Nanobody designs against a Bacteroidales DUF3298 domain-containing protein

The nanobody covered a patch of helices and adjoining loops on a DUF3298 domain-containing protein from a Bacteroidales bacterium. Part of this surface was largely nonpolar, and part carried polar and charged side chains.

Target: MSYETVKNYVLDLSSGELMSEGDIFSAGYDLALRPILQNALLEANDVKSIQELEDLGFFGVDEIMPNKNFLITDKGITYTFNKGEYSAYQLQIPQVFIPYPAVRSLLRENSIVSKLFRQQ

Starting nanobody: QVQLVESGGGLVQAGGSLRLSCAASGSISSFTFLGWYRQAPGKQRELVAAIVLGDTTVYADSVKGRFTLSRDNAKNTVYLQMNSLKPEDTAVYYCNVDELGLYWGQGTQVTVSS

Modelled complex:
Amino acid sequence: MSYETVKNYVLDLSSGELMSEGDIFSAGYDLALRPILQNALLEANDVKSIQELEDLGFFGVDEIMPNKNFLITDKGITYTFNKGEYSAYQLQIPQVFIPYPAVRSLLRENSIVSKLFRQQ
Amino acid sequence: QVQLVESGGGLVQAGGSLRLSCAASGSISSFTFLGWYRQAPGKQRELVAAIVLGDTTVYADSVKGRFTLSRDNAKNTVYLQMNSLKPEDTAVYYCNVDELGLYWGQGTQVTVSS
Repeated sequence: MSYETVKNYVLDLSSGELMSEGDIFSAGYDLALRPILQNALLEANDVKSIQELEDLGFFGVDEIMPNKNFLITDKGITYTFNKGEYSAYQLQIPQVFIPYPAVRSLLRENSIVSKLFRQQ
Repeated sequence: QVQLVESGGGLVQAGGSLRLSCAASGSISSFTFLGWYRQAPGKQRELVAAIVLGDTTVYADSVKGRFTLSRDNAKNTVYLQMNSLKPEDTAVYYCNVDELGLYWGQGTQVTVSS
């Protein structure tokens, strides 16, 4: 049995290297991102509680973690969670958006992301 | 433009307690992120505890049950109550809020002796 999956890559054009979460965020970021990701998922599905997400076919959201599957935009960071990570296979692949103001204190100094945020 | 001053560090025996203070020069009531970090010699600065989304408190696994983060908006101050201190908690402790994100103060030294 095979499943469609989405894997995102972010290339830093100045270095020619792929960006990781550690290039974006300070150490300990996963601790702070859990409630932010939960909130972003609630907003993406227009519900107000993790129980309502479970009613829609999500699971394990109370223990959600950043999964390294992200894209960077000029306004924020989009995470993609493939089917089976936190959602039933019949749901569309979940994507959540985190605006930079929500993670302002978690950004690494002098990263390309922190420079984009400062220019806003 | 908000300035933060960390205080309350010191030397304490293992099992002891300290309360750290982070006094802000202006209102903190509108901030959605208020956090404490620590950095031991030779290690990366790490998040210890934070208020996230304005109302949700998170703690690093290494400090859960021992540390309590709180804030007093009337005094523009964030506190970190540290109980049952261990030598592994020895570090310089820094506070930060969402307005200052990329800037760090001098911190306050916590030293826990065995």

All structures and effects on binding came from computation, not experiment. Numbering ran sequentially along each chain. Mutated residues were always the binder's, and their contact partners the target's. Each design was made from the best so far, called the parent.

Design 1 changed leucine 53 to phenylalanine, valine 58 to arginine, glutamate 99 to tryptophan and leucine 102 to tyrosine. In the CDR2 loop, Leu53 had rested on target Pro35, Ile36 and Asn39, and Val58 on Leu31 and Pro35. In CDR3, Glu99 had grazed Arg104, and Leu102 had met Glu109, Ser114 and Arg118. Compared with the parent, the mutations produced far looser predicted binding. No reliable pose emerged, but the bulkier CDR2 side chains may have crowded the helix.

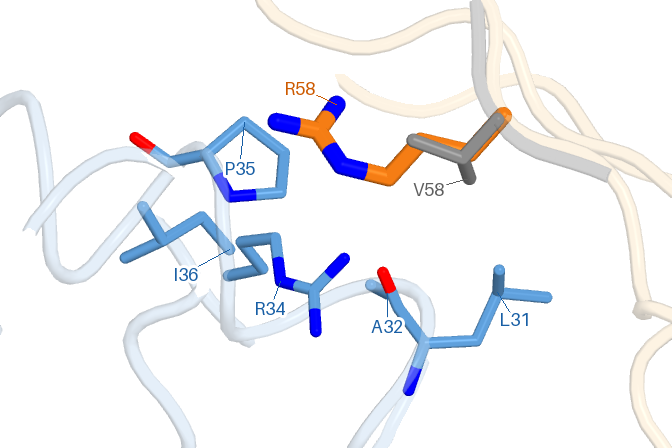
Valine 58 (gray) to arginine (orange), overlaid on the parent's pose, with target Leu31 and Pro35 (blue). Each close-up shows one of several predicted models, with close polar atoms joined by dashes; some don't hold up in repeat predictions, and the text doesn't count them.

Design 2 changed serine 30 to lysine, threonine 56 to isoleucine, aspartate 98 to asparagine and glycine 101 to glutamate. Ser30 had lacked steady contacts, Thr56 had touched Pro35, Asp98 had made a backbone hydrogen bond to Arg104, and Gly101 had grazed Arg104 and Ser105. Checked in silico, it looked like an upgrade and became the parent. Asn98 hydrogen-bonded to Arg104 and the Pro101 backbone, and binder Asn96 to Ser105. These added bonds plausibly helped, though no mutation was isolated.

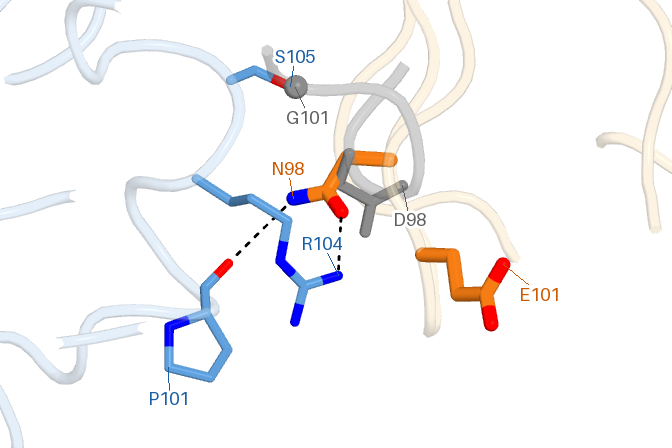
Aspartate 98 to asparagine and glycine 101 to glutamate, with target Pro101 and Arg104.

Design 3 changed leucine 53 to valine, tyrosine 59 to phenylalanine and leucine 102 to glutamine. Leu53 had spanned the Pro35 helix, Tyr59 had brushed Leu31, and Leu102 had by now settled on Arg104 and Ser105. The variant's predicted binding underperformed the parent's. Val53 kept only Ile36, Gln102 made little contact and the pose shifted, suggesting that valine lacked the reach.

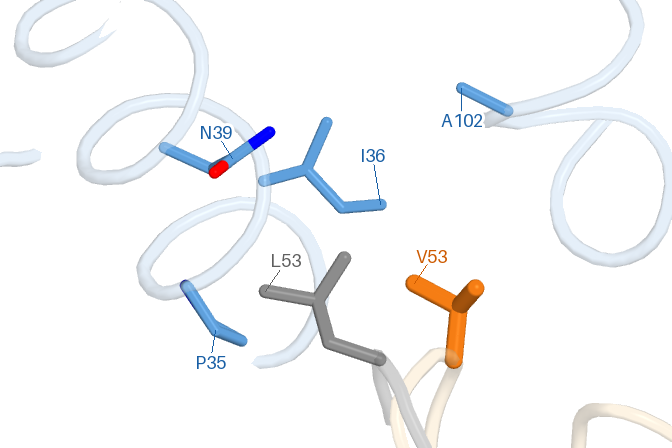
Leucine 53 to valine, with target Pro35, Ile36 and Asn39.

Design 4 changed phenylalanine 33, asparagine 96 and asparagine 98 to aspartate, and leucine 102 to isoleucine. Phe33, in CDR1, had covered Ser105 and Leu106, beside the asparagines' hydrogen bonds. Modelled binding was far looser than the parent's, with no dependable pose. Replacing an aromatic ring with a charge that is costly to bury may have contributed.

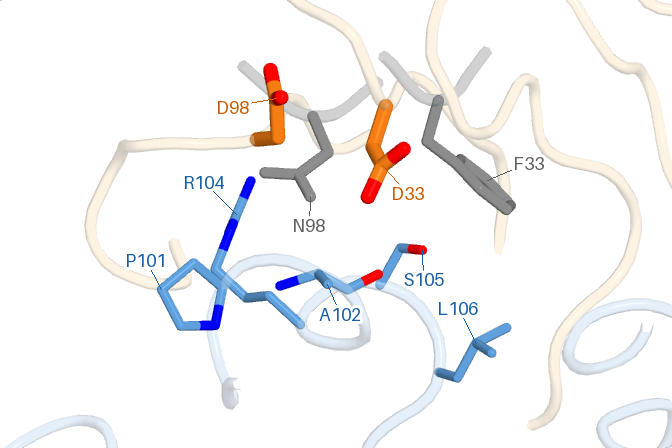
Phenylalanine 33 and asparagine 98 to aspartate, with target Arg104, Ser105 and Leu106.

Design 5 changed phenylalanine 33 to asparagine, asparagine 96 to histidine and leucine 100 to aspartate. The first two had contacted Ser105, and Leu100 had made a backbone hydrogen bond to Arg104. In silico, this looked like a large downgrade. The binder's placement was uncertain, perhaps because both contacts with Ser105 were disturbed.

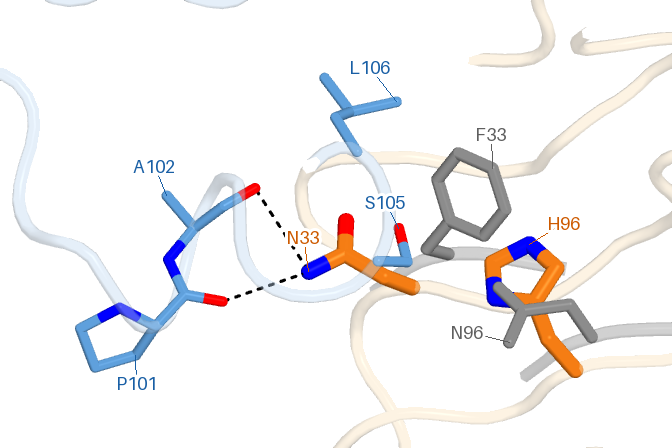
Phenylalanine 33 to asparagine and asparagine 96 to histidine, near target Ser105.

Design 6 changed glutamate 99 to valine, leucine 100 and glutamate 101 to glycine, and leucine 102 to serine. All had bordered Arg104. Predicted binding paralleled that of the parent, which was kept. Ser102 still lay against Arg104, but binder Asn98 lost its hydrogen bonds. These four positions apparently tolerated smaller side chains.

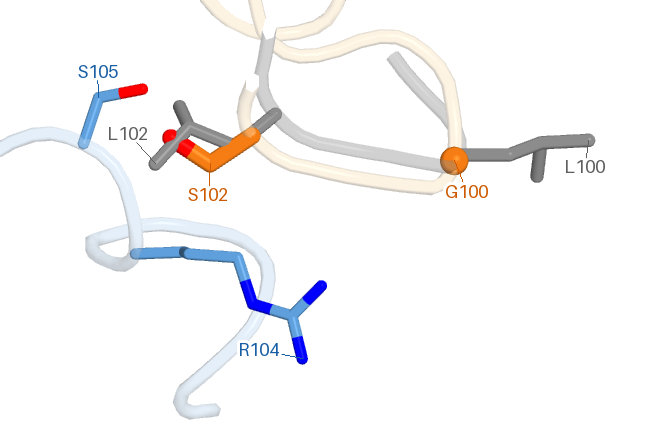
Leucine 102 to serine and leucine 100 to glycine, near target Arg104.

Design 7 changed asparagine 98 to aspartate, glutamate 99 to valine and glutamate 101 to glycine. Asn98 had bonded to Pro101 and Arg104, while the glutamates had only skimmed Arg104. The mutations produced tighter predicted binding, giving a new parent. Asp98 formed a salt bridge with Arg104. One well-placed negative charge may have served better than two loosely placed ones.

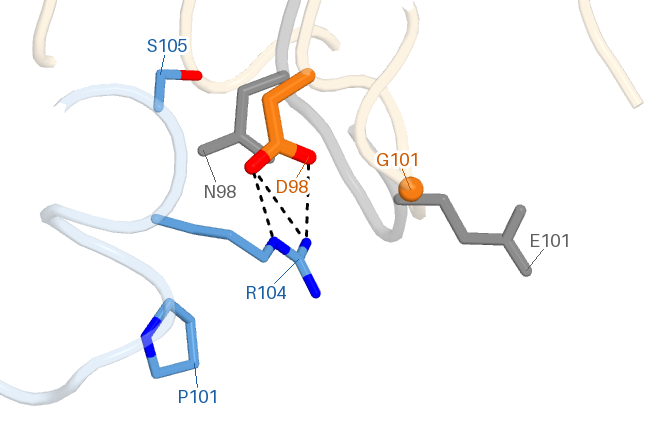
Asparagine 98 to aspartate and glutamate 101 to glycine, near target Arg104.

Design 8 changed leucine 53 to alanine, isoleucine 56 to tryptophan, valine 58 to tyrosine and leucine 102 to serine. The first three had gathered around Pro35, and Leu102 had touched Ser105. The computational check indicated a large downgrade and left the pose unresolved. A cavity beside two bulky rings probably fitted the helix poorly.

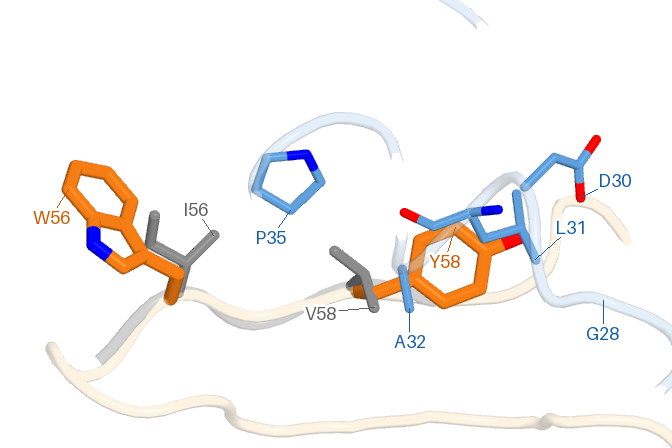
Valine 58 to tyrosine and isoleucine 56 to tryptophan, overlaid on the parent's pose near target Leu31 and Pro35.

Design 9 changed phenylalanine 33 to tyrosine, leucine 53 to glycine, tyrosine 59 to leucine and aspartate 98 to glutamate. Their partners had included Leu106, Pro35, Leu31 and Arg104, respectively. The variant greatly underperformed the parent in predicted binding. No pose was trustworthy, though glycine would have left nothing to cover the helix.

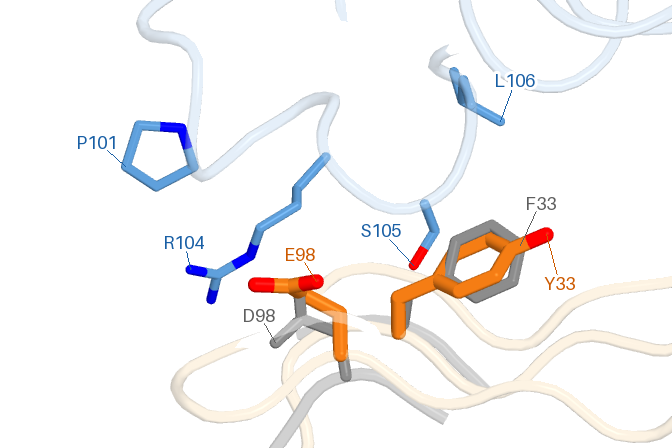
Phenylalanine 33 to tyrosine and aspartate 98 to glutamate, overlaid on the parent's pose near target Arg104 and Leu106.

Design 10 changed leucine 53 to phenylalanine, valine 58 to methionine and aspartate 98 to tyrosine. Leu53 and Val58 had flanked Pro35, and Asp98 had paired with Arg104. Computed binding was far looser than the parent's, without a clear pose. Crowding and loss of the charge pair were both plausible causes.

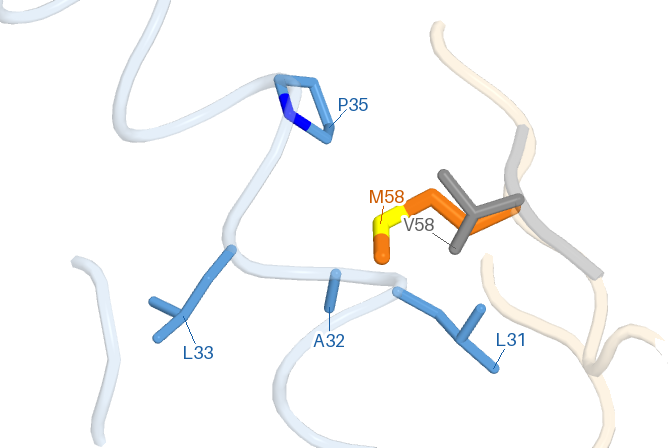
Valine 58 to methionine, overlaid on the parent's pose near target Ala32 and Pro35.

Design 11 changed threonine 32 to arginine, phenylalanine 33 to tyrosine, leucine 53 to isoleucine and aspartate 98 to glutamate. Thr32 had grazed Pro101, and the others had engaged Leu106, Pro35 and Arg104. Checked in silico, it looked like a large downgrade, with no settled pose. Three mutations were conservative, hinting that exact shape mattered, although the new arginine could also have been responsible.

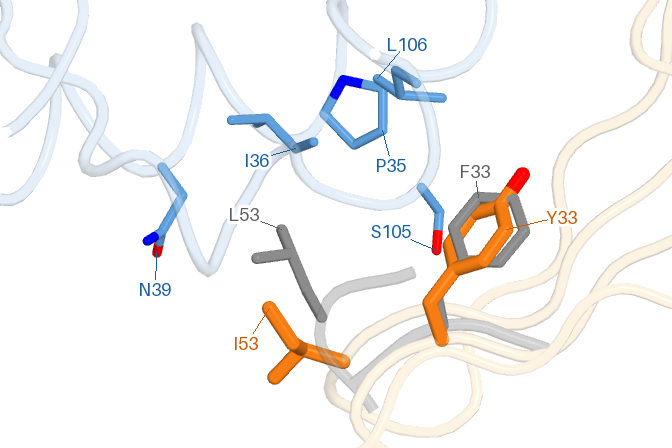
Leucine 53 to isoleucine and phenylalanine 33 to tyrosine, overlaid on the parent's pose near target Pro35 and Leu106.

Design 12 changed phenylalanine 33 to tryptophan, leucine 53 to methionine, asparagine 96 to aspartate and leucine 102 to arginine. Leu53 had lain on the Pro35 helix, and the rest against Ser105. Predicted binding fell far short of the parent's. Trp33 and Met53 kept the old contacts, and Arg102 bonded to the target backbone, but Asp96 lost the Ser105 hydrogen bond. The contacts did not readily explain so large a drop.

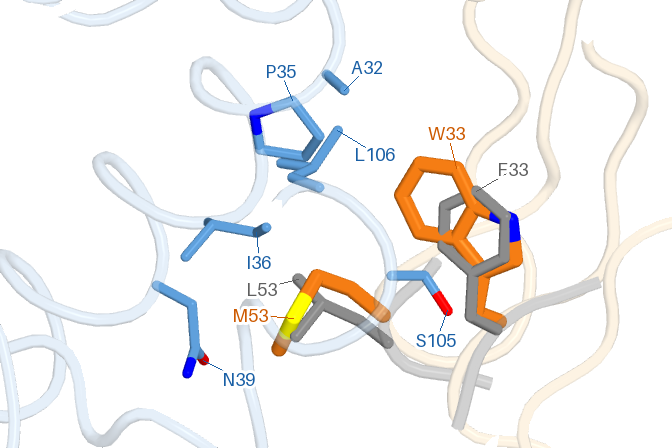
Leucine 53 to methionine and phenylalanine 33 to tryptophan, with target Pro35 and Leu106.

Design 13 changed valine 58 to leucine, asparagine 96 to valine and leucine 102 to methionine. Val58 had sat against Leu31, Ala32 and Pro35, and the others against Ser105. The mutations produced far looser predicted binding and an uncertain pose. Valine's side chain could not replace the hydrogen bond, and Leu58 may have been too large.

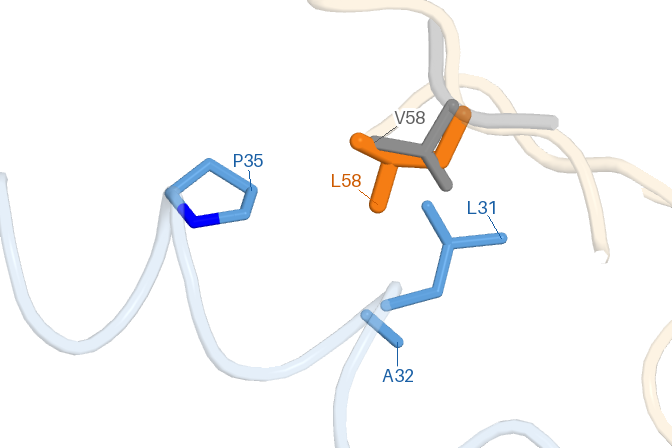
Valine 58 to leucine, with target Leu31, Ala32 and Pro35.

Design 14 changed threonine 32 to phenylalanine, phenylalanine 33 to leucine, isoleucine 56 to threonine and glycine 101 to alanine. Phe33 had covered Ser105 and Leu106, Ile56 had met Pro35, and the others had been peripheral. In silico, it looked like a large downgrade. The complex was poorly defined, possibly through loss of the ring at position 33.

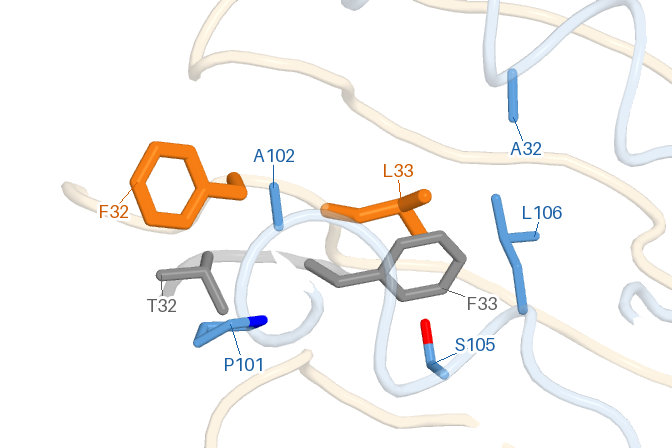
Phenylalanine 33 to leucine and threonine 32 to phenylalanine, with target Pro101 and Leu106.

Design 15 changed lysine 30 to glycine, leucine 34 to isoleucine, isoleucine 56 to threonine and aspartate 98 to asparagine. Only Ile56, on Pro35, and Asp98, on Arg104, had made steady contacts. Modelled binding greatly underperformed the parent's, with no reliable pose. Losing the salt bridge may have hurt, but Asn98 had been tolerated in design 2, so altered CDR1 shape was another possibility.

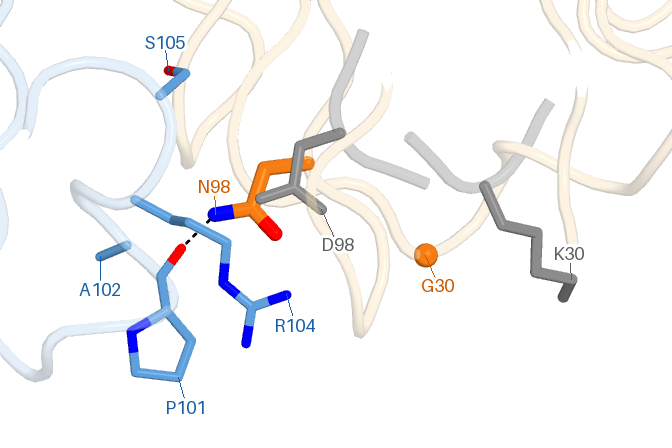
Aspartate 98 to asparagine and lysine 30 to glycine, with target Pro101 and Arg104.

Design 16 changed phenylalanine 33 to alanine, isoleucine 56 to valine, leucine 100 to phenylalanine and leucine 102 to isoleucine. Phe33 and Leu102 had shared Ser105, Ile56 had met Pro35, and Leu100 had brushed Arg104. Predicted binding was far looser than the parent's. The binder could not be placed confidently, and alanine probably left a gap.

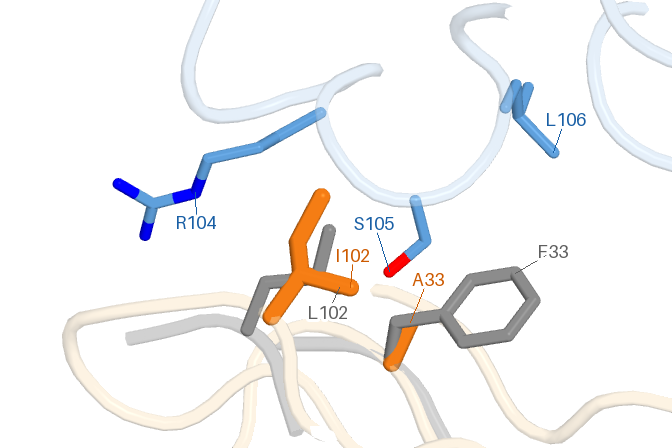
Leucine 102 to isoleucine and phenylalanine 33 to alanine, overlaid on the parent's pose near target Ser105.

Design 17 changed isoleucine 56 to threonine, valine 99 and leucine 100 to tyrosine, and leucine 102 to serine. Ile56 had touched Pro35 and Leu102 had touched Ser105, while the others had made little or no contact. Checked in silico, it looked like an upgrade and became the parent. Thr56 stayed on Pro35, and the tyrosines gained no contacts. Ser102 lay against Arg104 and hydrogen-bonded to Ser105, which may have helped, although the same serine had appeared in designs 6 and 8 without a gain.

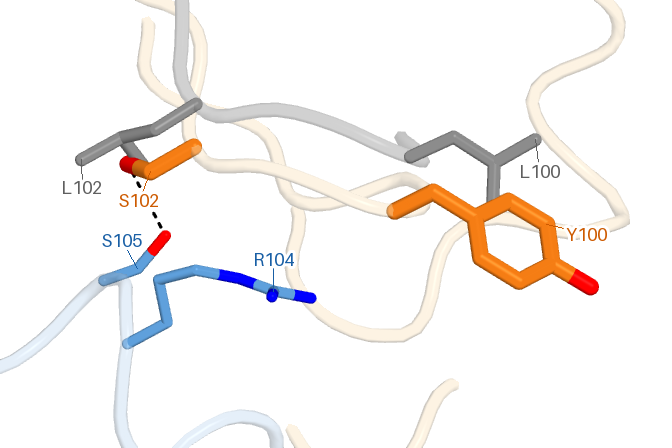
Leucine 102 to serine and leucine 100 to tyrosine, with target Arg104 and Ser105.

Design 18 changed leucine 53 to isoleucine, aspartate 98 to glutamine, tyrosine 100 to phenylalanine and glycine 101 to aspartate. Leu53 had covered the Pro35 helix, and Asp98 had paired with Arg104, which the others had grazed. Predicted binding greatly underperformed the parent's, and the pose was unresolved. An acid at position 101 apparently could not make up for the changes at 53 and 98.

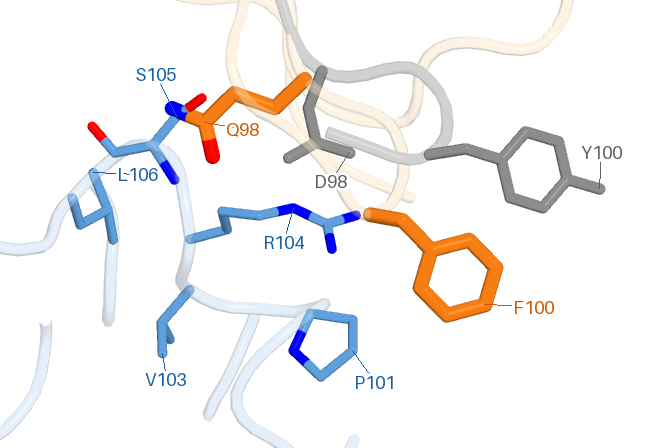
Aspartate 98 to glutamine and tyrosine 100 to phenylalanine, overlaid on the parent's pose near target Arg104.

Design 17 was the best overall, with far better predicted binding than the start and a moderately confident interface. Its net mutations were serine 30 to lysine, glutamate 99 to tyrosine, leucine 100 to tyrosine and leucine 102 to serine.

Final nanobody: QVQLVESGGGLVQAGGSLRLSCAASGSISKFTFLGWYRQAPGKQRELVAAIVLGDTTVYADSVKGRFTLSRDNAKNTVYLQMNSLKPEDTAVYYCNVDYYGSYWGQGTQVTVSS

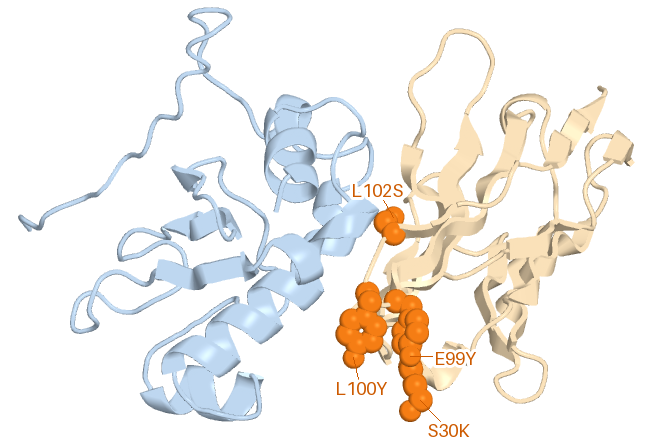
The final complex, with the target pale blue, the binder pale orange and side chains that differ from the start as orange spheres.

The predictions favored a close fit around target Pro35, supplied by binder Leu53, a compact Val58, and threonine or isoleucine at 56. They also favored binder Phe33 over target Ser105 and Leu106. Target Arg104 was best matched by aspartate at 98, and Ser105 by small, neutral hydrogen-bonding side chains, Asn96 and Ser102. The unmutated framework added hydrogen bonds from Tyr37, Gln44 and Leu47 to target Ser105, Arg108 and Ala27, and a salt bridge from Arg45 to target Glu109. Binder positions 99 to 101 appeared more permissive.

Every design that replaced binder Phe33, Leu53, Val58 or Asn96 was predicted to bind worse, even with similar side chains. Because mutations always came in groups, the blame on any one remained an inference. Within that limit, the predictions argued against reshaping 33 or 53, enlarging 58, or giving up the polar contacts at 96 and 98.